# Side-chain replacements in a nanobody against a ribose ABC transporter permease

The target is a protein from Gammaproteobacteria annotated as a ribose ABC transporter permease, and the sequence here may be just one domain of it. The site is a helical stretch and the strand beside it, plus a nearby loop residue.

Target sequence: MIVELGAGLGPITTHATQRMHPESRIIAIERDPDLAAYARQAAPRALVISGDAADVAAILADQAIDRVDVIVNGLPTPSLPHEIKRRIFDWMATLPGPVMMSQLTVMPWVYLPMYRHLFERVDFDLVLANVPPGGIYHCHGLREGYAAWL

Starting nanobody (VHH, 124 residues): QVQLVESGGGLVQAGGSLRLSCAASERTLSRNNIGWFRQAPGKEREFVAAIYILHNFIDYADSVKGRFTISRDNNKNTISLQMNSLKPEDTAVYYCAANRPGTITDVAKYWEHWGQGTQVTVSS

Co-folded model of the target and the binder:
């Protein structure tokens, strides 16, 4: 089960549905209803919900989703209001089993210390094809003391 | 192949200083994150300090920040840990470790290469 936060126009949503195992599922949450509608049309295999990512726990419960293997985070986590970050990370802390959060960033060097303090391990992939260059932080093992670093 | 050999351990009185050295095999320092861990009797290995090469980022455990300094000499393939204001709680076996450059972690199980360790004993 893949959960995408902040799908936008669905570029990652579309790519994932084309490459994921036929039995895999993706739910994408997008706050802007026009962007959500576009993403829904672009990625028909995905369940696209128009909603706030801070409500992710309630959205998943409504869909009877109780297992998450991967979180694709398209939100600008460092810039989010503290309460929004707290609700998302509190939800993440409740998830059973190992979960990987893949955090997209356009500032690949700037916020690495933050994610290192939130998670036990961060694997970094640089995406050089972008202008400016972007990156992905693959984060594992949310720390018990994460709230102090939000 | 990555090889790491620590030296410079010993007995020192509280408030004293020691300088640990880690001799690394050729090109290890330019191709790996390098760090120091320590293990007190009956405890897990704990993070002390690291240099993460892709980001030129140096990090310290809160318990040693301001007292310990990690540095490297790429020409000599050595990493040093200068330990000042030592406390009895710093008594441990100190290990040099190396890890692939894309992985940022202070958790010992994710580090790939280890030295044999050197004993540091701080007496009161």
């Amino acid at each position: 089960m893949i959960v995408e936060l902040g799908a936008g126009l669905g570029p990652i949503t579309t790519h994932a549905t084309q490459r994921m195992h036929p039995e895999s599922r993706i739910i994408a949450i997008e706050r802007d209803p026009d962007l959500a509608a576009y993403a829904r049309q672009a990625a028909p295999r995905a369940l696209v919900i128009s909603g706030d990512a801070a409500d992710v726990a309630a959205i998943l419960a409504d869909q009877a989703i109780d297992r998450v293997d991967v979180i694709v985070n398209g939100l600008p986590t460092p810039s989010l209001p503290h309460e929004i970050k707290r609700r998302i990370f509190d939800w993440m802390a409740t998830l059973p089993g190992p979960v990987m959060m893949s955090q997209l960033t356009v500032m690949p060097w700037v916020y690495l210390p933050m994610y290192r303090h939130l998670f036990e391990r961060v694997d970094f992939d640089l995406v050089l094809a972008n202008v400016p260059p972007g990156g992905i932080y693959h984060c594992h093992g949310l720390r018990e003391g994460y709230a102090a670093w939000l | 192949q990555v090889q790491l050999v620590e030296s410079g351990g010993g007995l020192v009185q509280a408030g004293g200083s020691l300088r640990l050295s880690c001799a690394a095999s050729e090109r290890t320092l330019s191709r790996n994150n390098i760090g120091w861990f320590r293990q007190a009797p009956g405890k897990e290995r704990e993070f002390v300090a690291a240099i993460y090469i892709l980001h030129n980022f140096i990090d310290y455990a809160d318990s040693v920040k301001g007292r310990f300094t990690i540095s490297r000499d790429n020409n000599k393939n050595t990493i040093s840990l200068q330990m000042n204001s030592l406390k009895p709680e710093d008594t441990a076996v100190y290990y040099c470790a190396a890890n692939r450059p894309g992985t940022i972690t202070d958790v010992a199980k994710y580090w790939e290469h280890w030295g044999q360790g050197t004993q540091v004993t701080v007496s009161s």

Nothing here is measured: the structures are models, and every statement about binding is a prediction based on a computed interface. Numbering runs sequentially along each chain, with no antibody scheme applied.

The target's helical stretch presents Pro108, Trp109, Leu112, Pro113, Arg116 and His117. Its strand runs from Glu120 to Asp125, and the loop supplies Arg143. The nanobody starts with CDR2 against the helix and CDR3 along the strand. All replacements are in the nanobody, and each mutant is built from and compared with the baseline, meaning the best design so far.

## p.His55Phe

His55 in CDR2 rests against the target's Trp109 and Leu112. With phenylalanine there, computed binding goes up, and this mutant becomes the baseline.

Phe55 keeps both contacts and also reaches the target's Pro108 and Phe124, while neighboring Leu54 now touches Phe124 too. These target residues form a hydrophobic patch, which probably suits a nonpolar ring better than a polar imidazole.

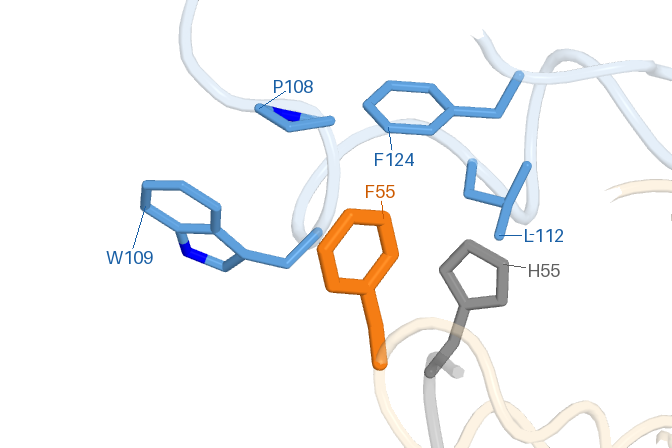
Close-up of p.His55Phe with the old side chain in gray, the new one in orange, and target Pro108, Trp109, Leu112 and Phe124 in blue. Throughout, dashed lines are the polar contacts of just the one model drawn; some don't hold up in repeat predictions, and the text doesn't count them.

## p.Phe55Leu, p.Val107Pro and p.Lys109Arg

Phe55 covers that patch. In CDR3, Val107 touches the target's Glu120, and Lys109 has no lasting target contact. This mutant is a far poorer predicted binder, so the baseline stays.

The model cannot place it reliably, leaving no new contacts to read. Leucine removes an aromatic ring and proline restricts the loop backbone, but the blame cannot be assigned to any one replacement.

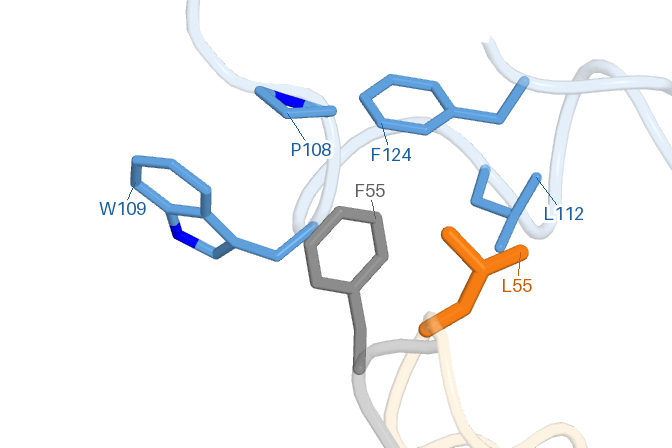
The p.Phe55Leu replacement, overlaid on the baseline pose, with target Pro108, Trp109, Leu112 and Phe124.

## p.Thr103Ile

Thr103 in CDR3 lies against the target's Arg121 and hydrogen-bonds to its Asp123. Predicted affinity decreases with isoleucine, and threonine is kept.

Ile103 still touches Arg121, but the hydrogen bond is gone. Both side chains are beta-branched, so the likely cost is losing the hydroxyl and putting a nonpolar group beside a carboxylate.

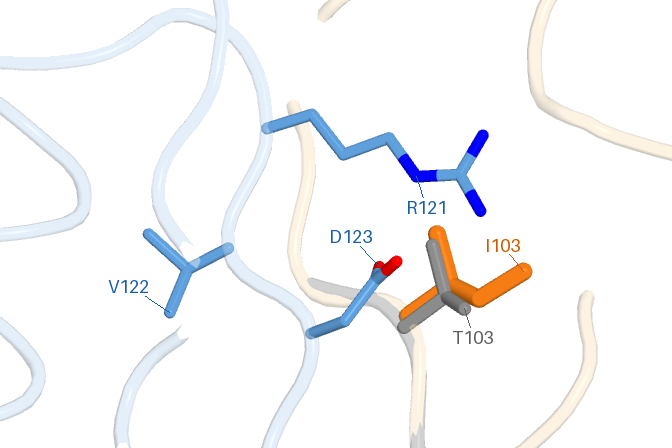
The p.Thr103Ile replacement beside target Arg121, Val122 and Asp123.

## p.Phe57Tyr and p.Val107Lys

Phe57 in CDR2 contacts Pro113 and Arg116 on the target helix, and Val107 sits against the target's Glu120. By the model, this mutant is more likely to bind, and both replacements carry forward.

Tyr57 keeps the old contacts and adds the target's Leu112, which Phe55 stops touching. Lys107 stays against Glu120 but brings its positive charge close to the target's Arg143. Broader helix coverage could help, as could a lysine near an acid, although no salt bridge appears. The gain belongs to the pair.

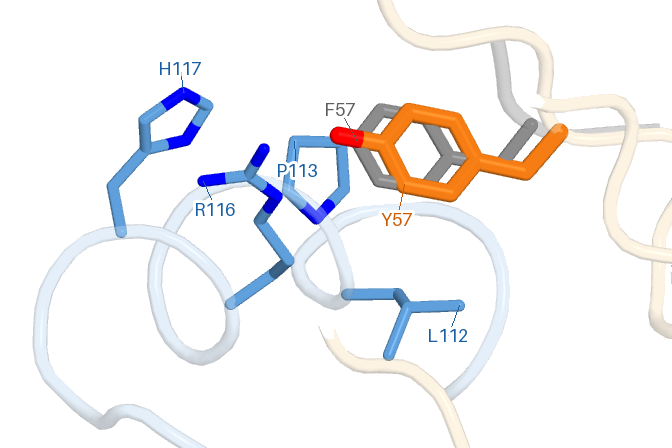
The p.Phe57Tyr replacement with target Leu112, Pro113, Arg116 and His117.

## p.Tyr110Asp

Tyr110 in CDR3 leans on the target's Arg121. Computed binding goes down with aspartate, which is not adopted.

Asp110 keeps the contact and even forms a salt bridge with Arg121, but the nanobody's Arg100 now sits close to that same arginine. This repulsion, together with losing a broad aromatic face, may outweigh the new ion pair.

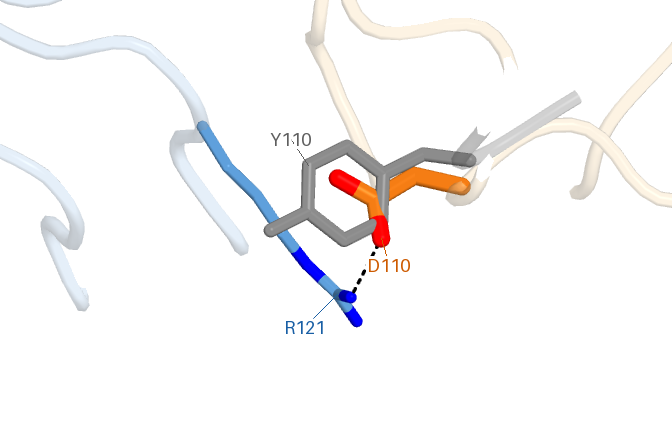
The p.Tyr110Asp replacement next to target Arg121.

## p.Gly102Glu

Gly102 in CDR3 makes a backbone-to-backbone hydrogen bond with the target's Phe124. Glutamate leaves predicted affinity essentially unchanged, and the baseline keeps glycine.

The backbone bond survives and Phe55 regains the target's Leu112, but the new side chain finds no partner. The position appears to have room for more than glycine.

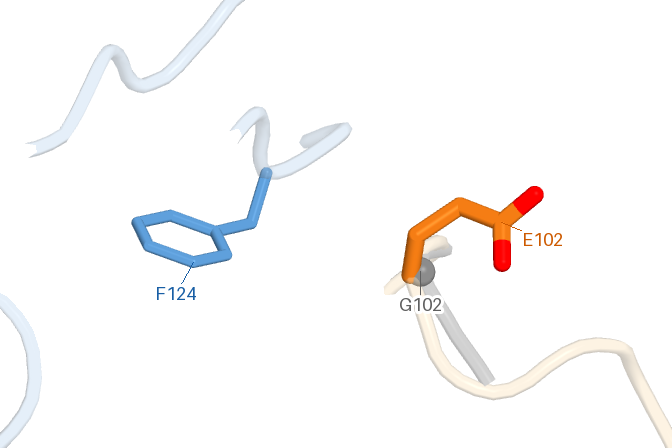
The p.Gly102Glu replacement with target Phe124.

## p.Phe55Leu, p.Asp106Glu and p.Lys107Ser

Phe55 touches the target's Pro108, Trp109 and Phe124. Asp106 in CDR3 rests on the target's Arg116 and forms salt bridges with it and Arg143, while Lys107 lies against Glu120. Predicted affinity decreases sharply, and none of these replacements is kept.

Leu55 trades Pro108 for Leu112. Glu106 keeps the salt bridges but no longer nestles against Arg116. Ser107 hydrogen-bonds to Glu120 and removes the like charge near Arg143. These mixed changes do not explain so large a drop.

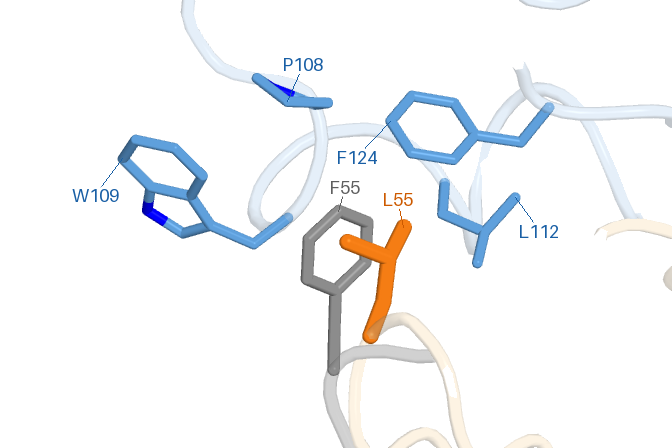
The p.Phe55Leu replacement among target Pro108, Trp109, Leu112 and Phe124.

## p.Gly102Thr

Gly102 meets the target only through its backbone bond to Phe124. With threonine, computed binding stays about level, so glycine remains.

Thr102 makes the same bond and adds nothing. As with glutamate, the side chain seems to be tolerated without contributing.

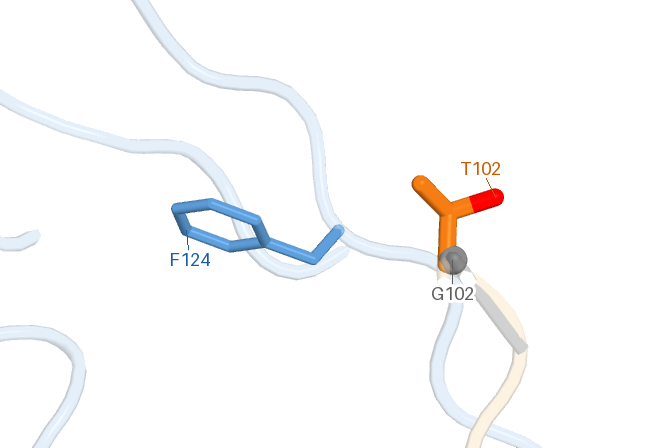
The p.Gly102Thr replacement with target Phe124.

## p.Ile104Ser, p.Thr105Asn and p.Tyr110Met

Ile104 in CDR3 fits against the target's Leu112 and Arg116 while its backbone pairs with Val122. Thr105 hydrogen-bonds to the backbone of the target's Glu120 and, like Tyr110, touches Arg121. The model finds this mutant much less likely to bind, and the baseline holds.

No dependable docked arrangement emerges. Serine removes hydrophobic bulk between helix and strand, and the loop loses beta-branched residues that favor an extended backbone. Either could matter, as could losing the tyrosine ring.

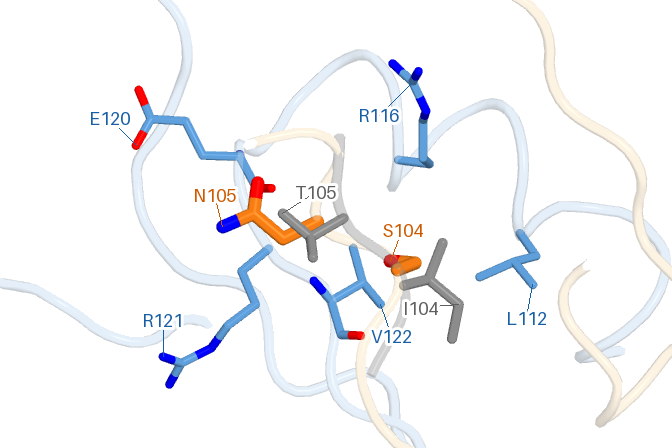
The p.Ile104Ser and p.Thr105Asn replacements, overlaid on the baseline pose, with target Leu112, Arg116, Glu120, Arg121 and Val122.

## p.Asp59Lys

Asp59 in CDR2 forms a salt bridge with the target's Arg116. Computed binding goes down steeply with lysine, so aspartate stays.

The mutant's position on the target is uncertain. Because this is a lone replacement, the inference is fairly direct: reversing the charge probably turns attraction to Arg116 into repulsion.

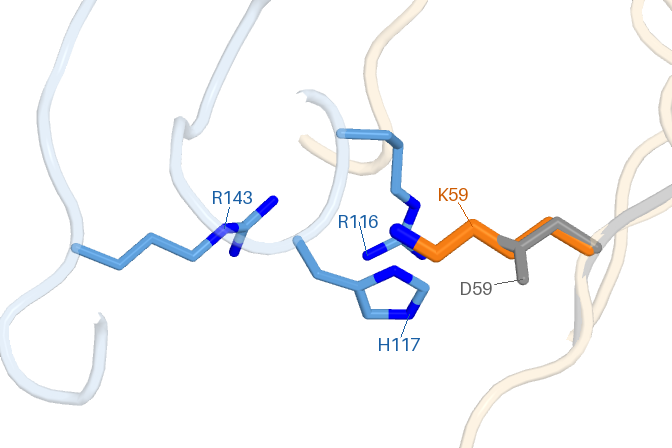
The p.Asp59Lys replacement, overlaid on the baseline pose, with target Arg116, His117 and Arg143.

## p.Phe55Leu and p.Tyr57Phe

Phe55 contacts the target's Pro108, Trp109 and Phe124, and Tyr57 covers its Leu112, Pro113 and Arg116. The result is a poorer predicted binder, and both baseline residues stay.

Leu55 reaches the same partners plus Leu112, and Phe57 matches tyrosine's contacts, but Leu54 loses the target's Phe124. Leucine may fill the patch less well than a flat ring does, though the missing tyrosine hydroxyl could also contribute.

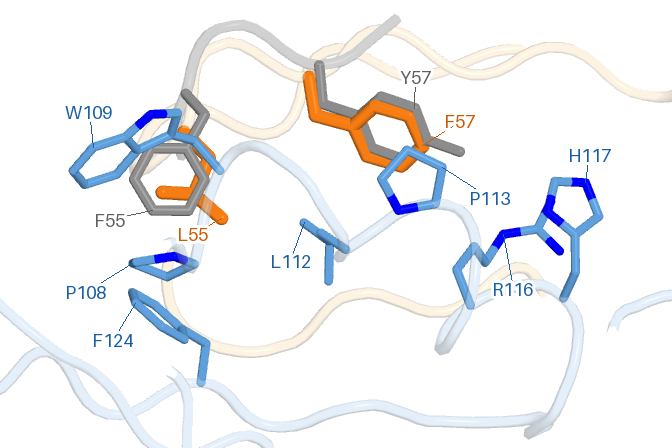
The p.Phe55Leu and p.Tyr57Phe replacements with target Pro108, Trp109, Leu112, Pro113, Arg116, His117 and Phe124.

## p.Gly102Lys

Gly102 still offers only its backbone bond to the target's Phe124. Predicted affinity increases with lysine, making this mutant the baseline.

Lys102 preserves that bond and adds a salt bridge to the target's Asp125. This fits the earlier results: glutamate and threonine are accommodated, but of the side chains tried, only lysine can pair with the acid.

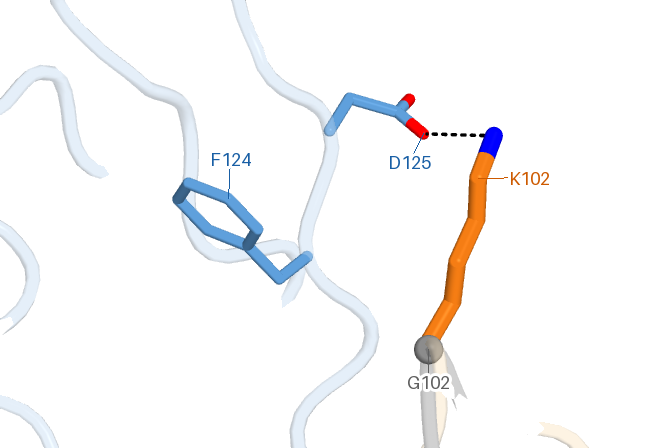
The p.Gly102Lys replacement with target Phe124 and Asp125.

## p.Phe55Leu, p.Thr105Arg and p.Lys107His

Phe55 sits on the target's hydrophobic patch. Thr105 bonds to the backbone of the target's Glu120 and touches Arg121, and Lys107 rests against Glu120. This combination is far less likely to bind, by the model, and is dropped.

No convincing complex is predicted. Arginine at 105 would put a bulky positive group beside Arg121, a plausible problem, but its effect cannot be separated from the other replacements.

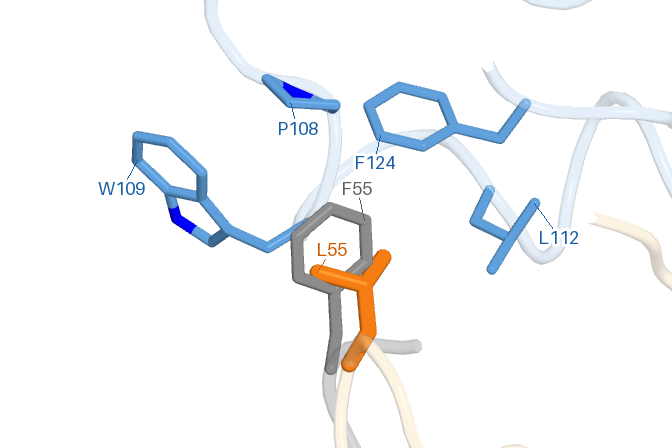
The p.Phe55Leu replacement, overlaid on the baseline pose, near target Pro108, Trp109, Leu112 and Phe124.

## p.Asp59Glu and p.Tyr110Asn

Asp59 touches and ion-pairs with the target's Arg116, while Tyr110 lies on its Arg121. Computed binding goes down a long way, leaving the baseline as it is.

The model again fails to settle on a placement. Glutamate keeps the charge but may be too long, and asparagine gives up the ring, as aspartate did earlier. Either or both could be responsible.

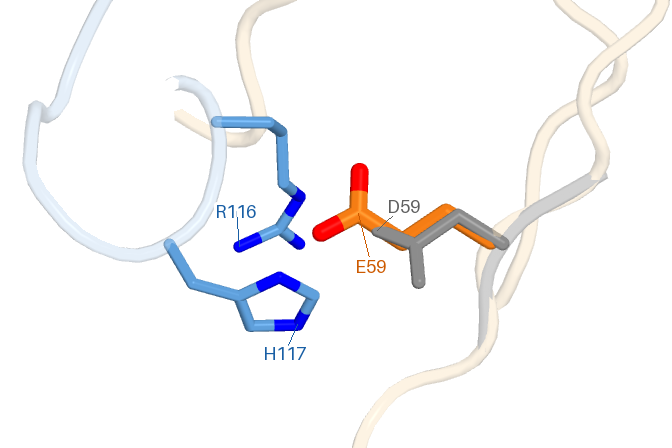
The p.Asp59Glu replacement, overlaid on the baseline pose, with target Arg116 and His117.

## p.Ser30Arg, p.Leu54Val and p.Glu112Asp

Leu54 in CDR2 touches the target's Leu112 and Phe124. The nanobody's Ser30 in CDR1 and Glu112 in CDR3 make no consistent target contact. This mutant is a better predicted binder, and all three replacements are kept.

Val54 retains only Phe124, and neither Arg30 nor Asp112 engages the target steadily. The contacts do not account for the gain, so no single replacement gets credit.

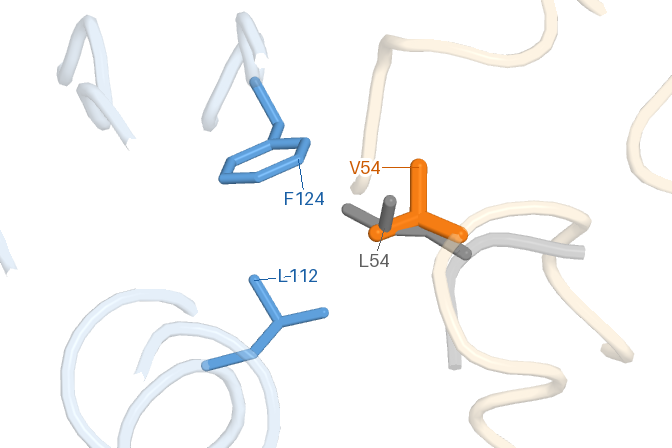
The p.Leu54Val replacement with target Leu112 and Phe124.

## The resulting design

That last mutant is the best overall. It carries p.Ser30Arg, p.Leu54Val, p.His55Phe, p.Phe57Tyr, p.Gly102Lys, p.Val107Lys and p.Glu112Asp. Its predicted binding is far better than the starting nanobody's, though confidence in the modeled interface is only moderate.

Final sequence: QVQLVESGGGLVQAGGSLRLSCAASERTLRRNNIGWFRQAPGKEREFVAAIYIVFNYIDYADSVKGRFTISRDNNKNTISLQMNSLKPEDTAVYYCAANRPKTITDKAKYWDHWGQGTQVTVSS

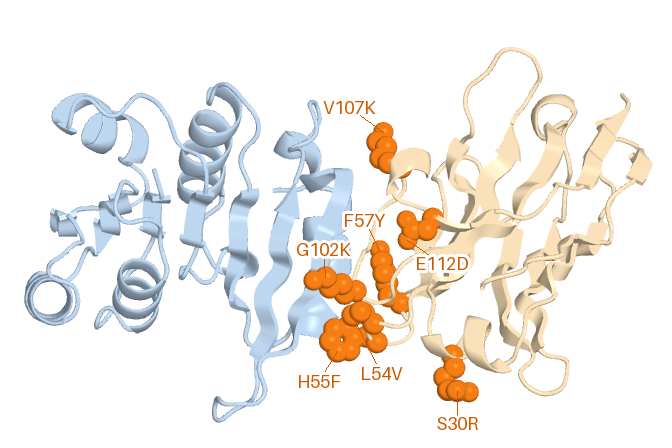
The whole final complex, with the target in pale blue, the nanobody in pale orange, and side chains that differ from the start as orange spheres.

## What this target wants from a binder

On the helix side, the predictions favor nonpolar coverage. Phenylalanine at binder position 55 suits the target's Pro108, Trp109 and Phe124, with valine at 54 alongside and tyrosine at 57 over Leu112 and Pro113. Every mutant with leucine at 55 loses computed binding, although each carries other replacements too.

Along the strand, the favored designs keep CDR3's backbone bonds from positions 102 and 104 to the target's Phe124 and Val122. They use lysine at 102 to reach Asp125, a hydroxyl at 103 for Asp123, isoleucine at 104 against Leu112 and Arg116, and threonine at 105 for the Glu120 backbone. Lysine at 107 sits by Glu120, with its own contribution unresolved.

For the target's arginines, the predictions favor aspartates at binder positions 59 and 106, facing Arg116 and, for 106, Arg143 as well. Against Arg121 they prefer tyrosine at 110, even over an acid that forms a salt bridge. The clearest things to avoid are a positive charge at 59, a nonpolar side chain at 103, and trading the ring at 110 for a short acid.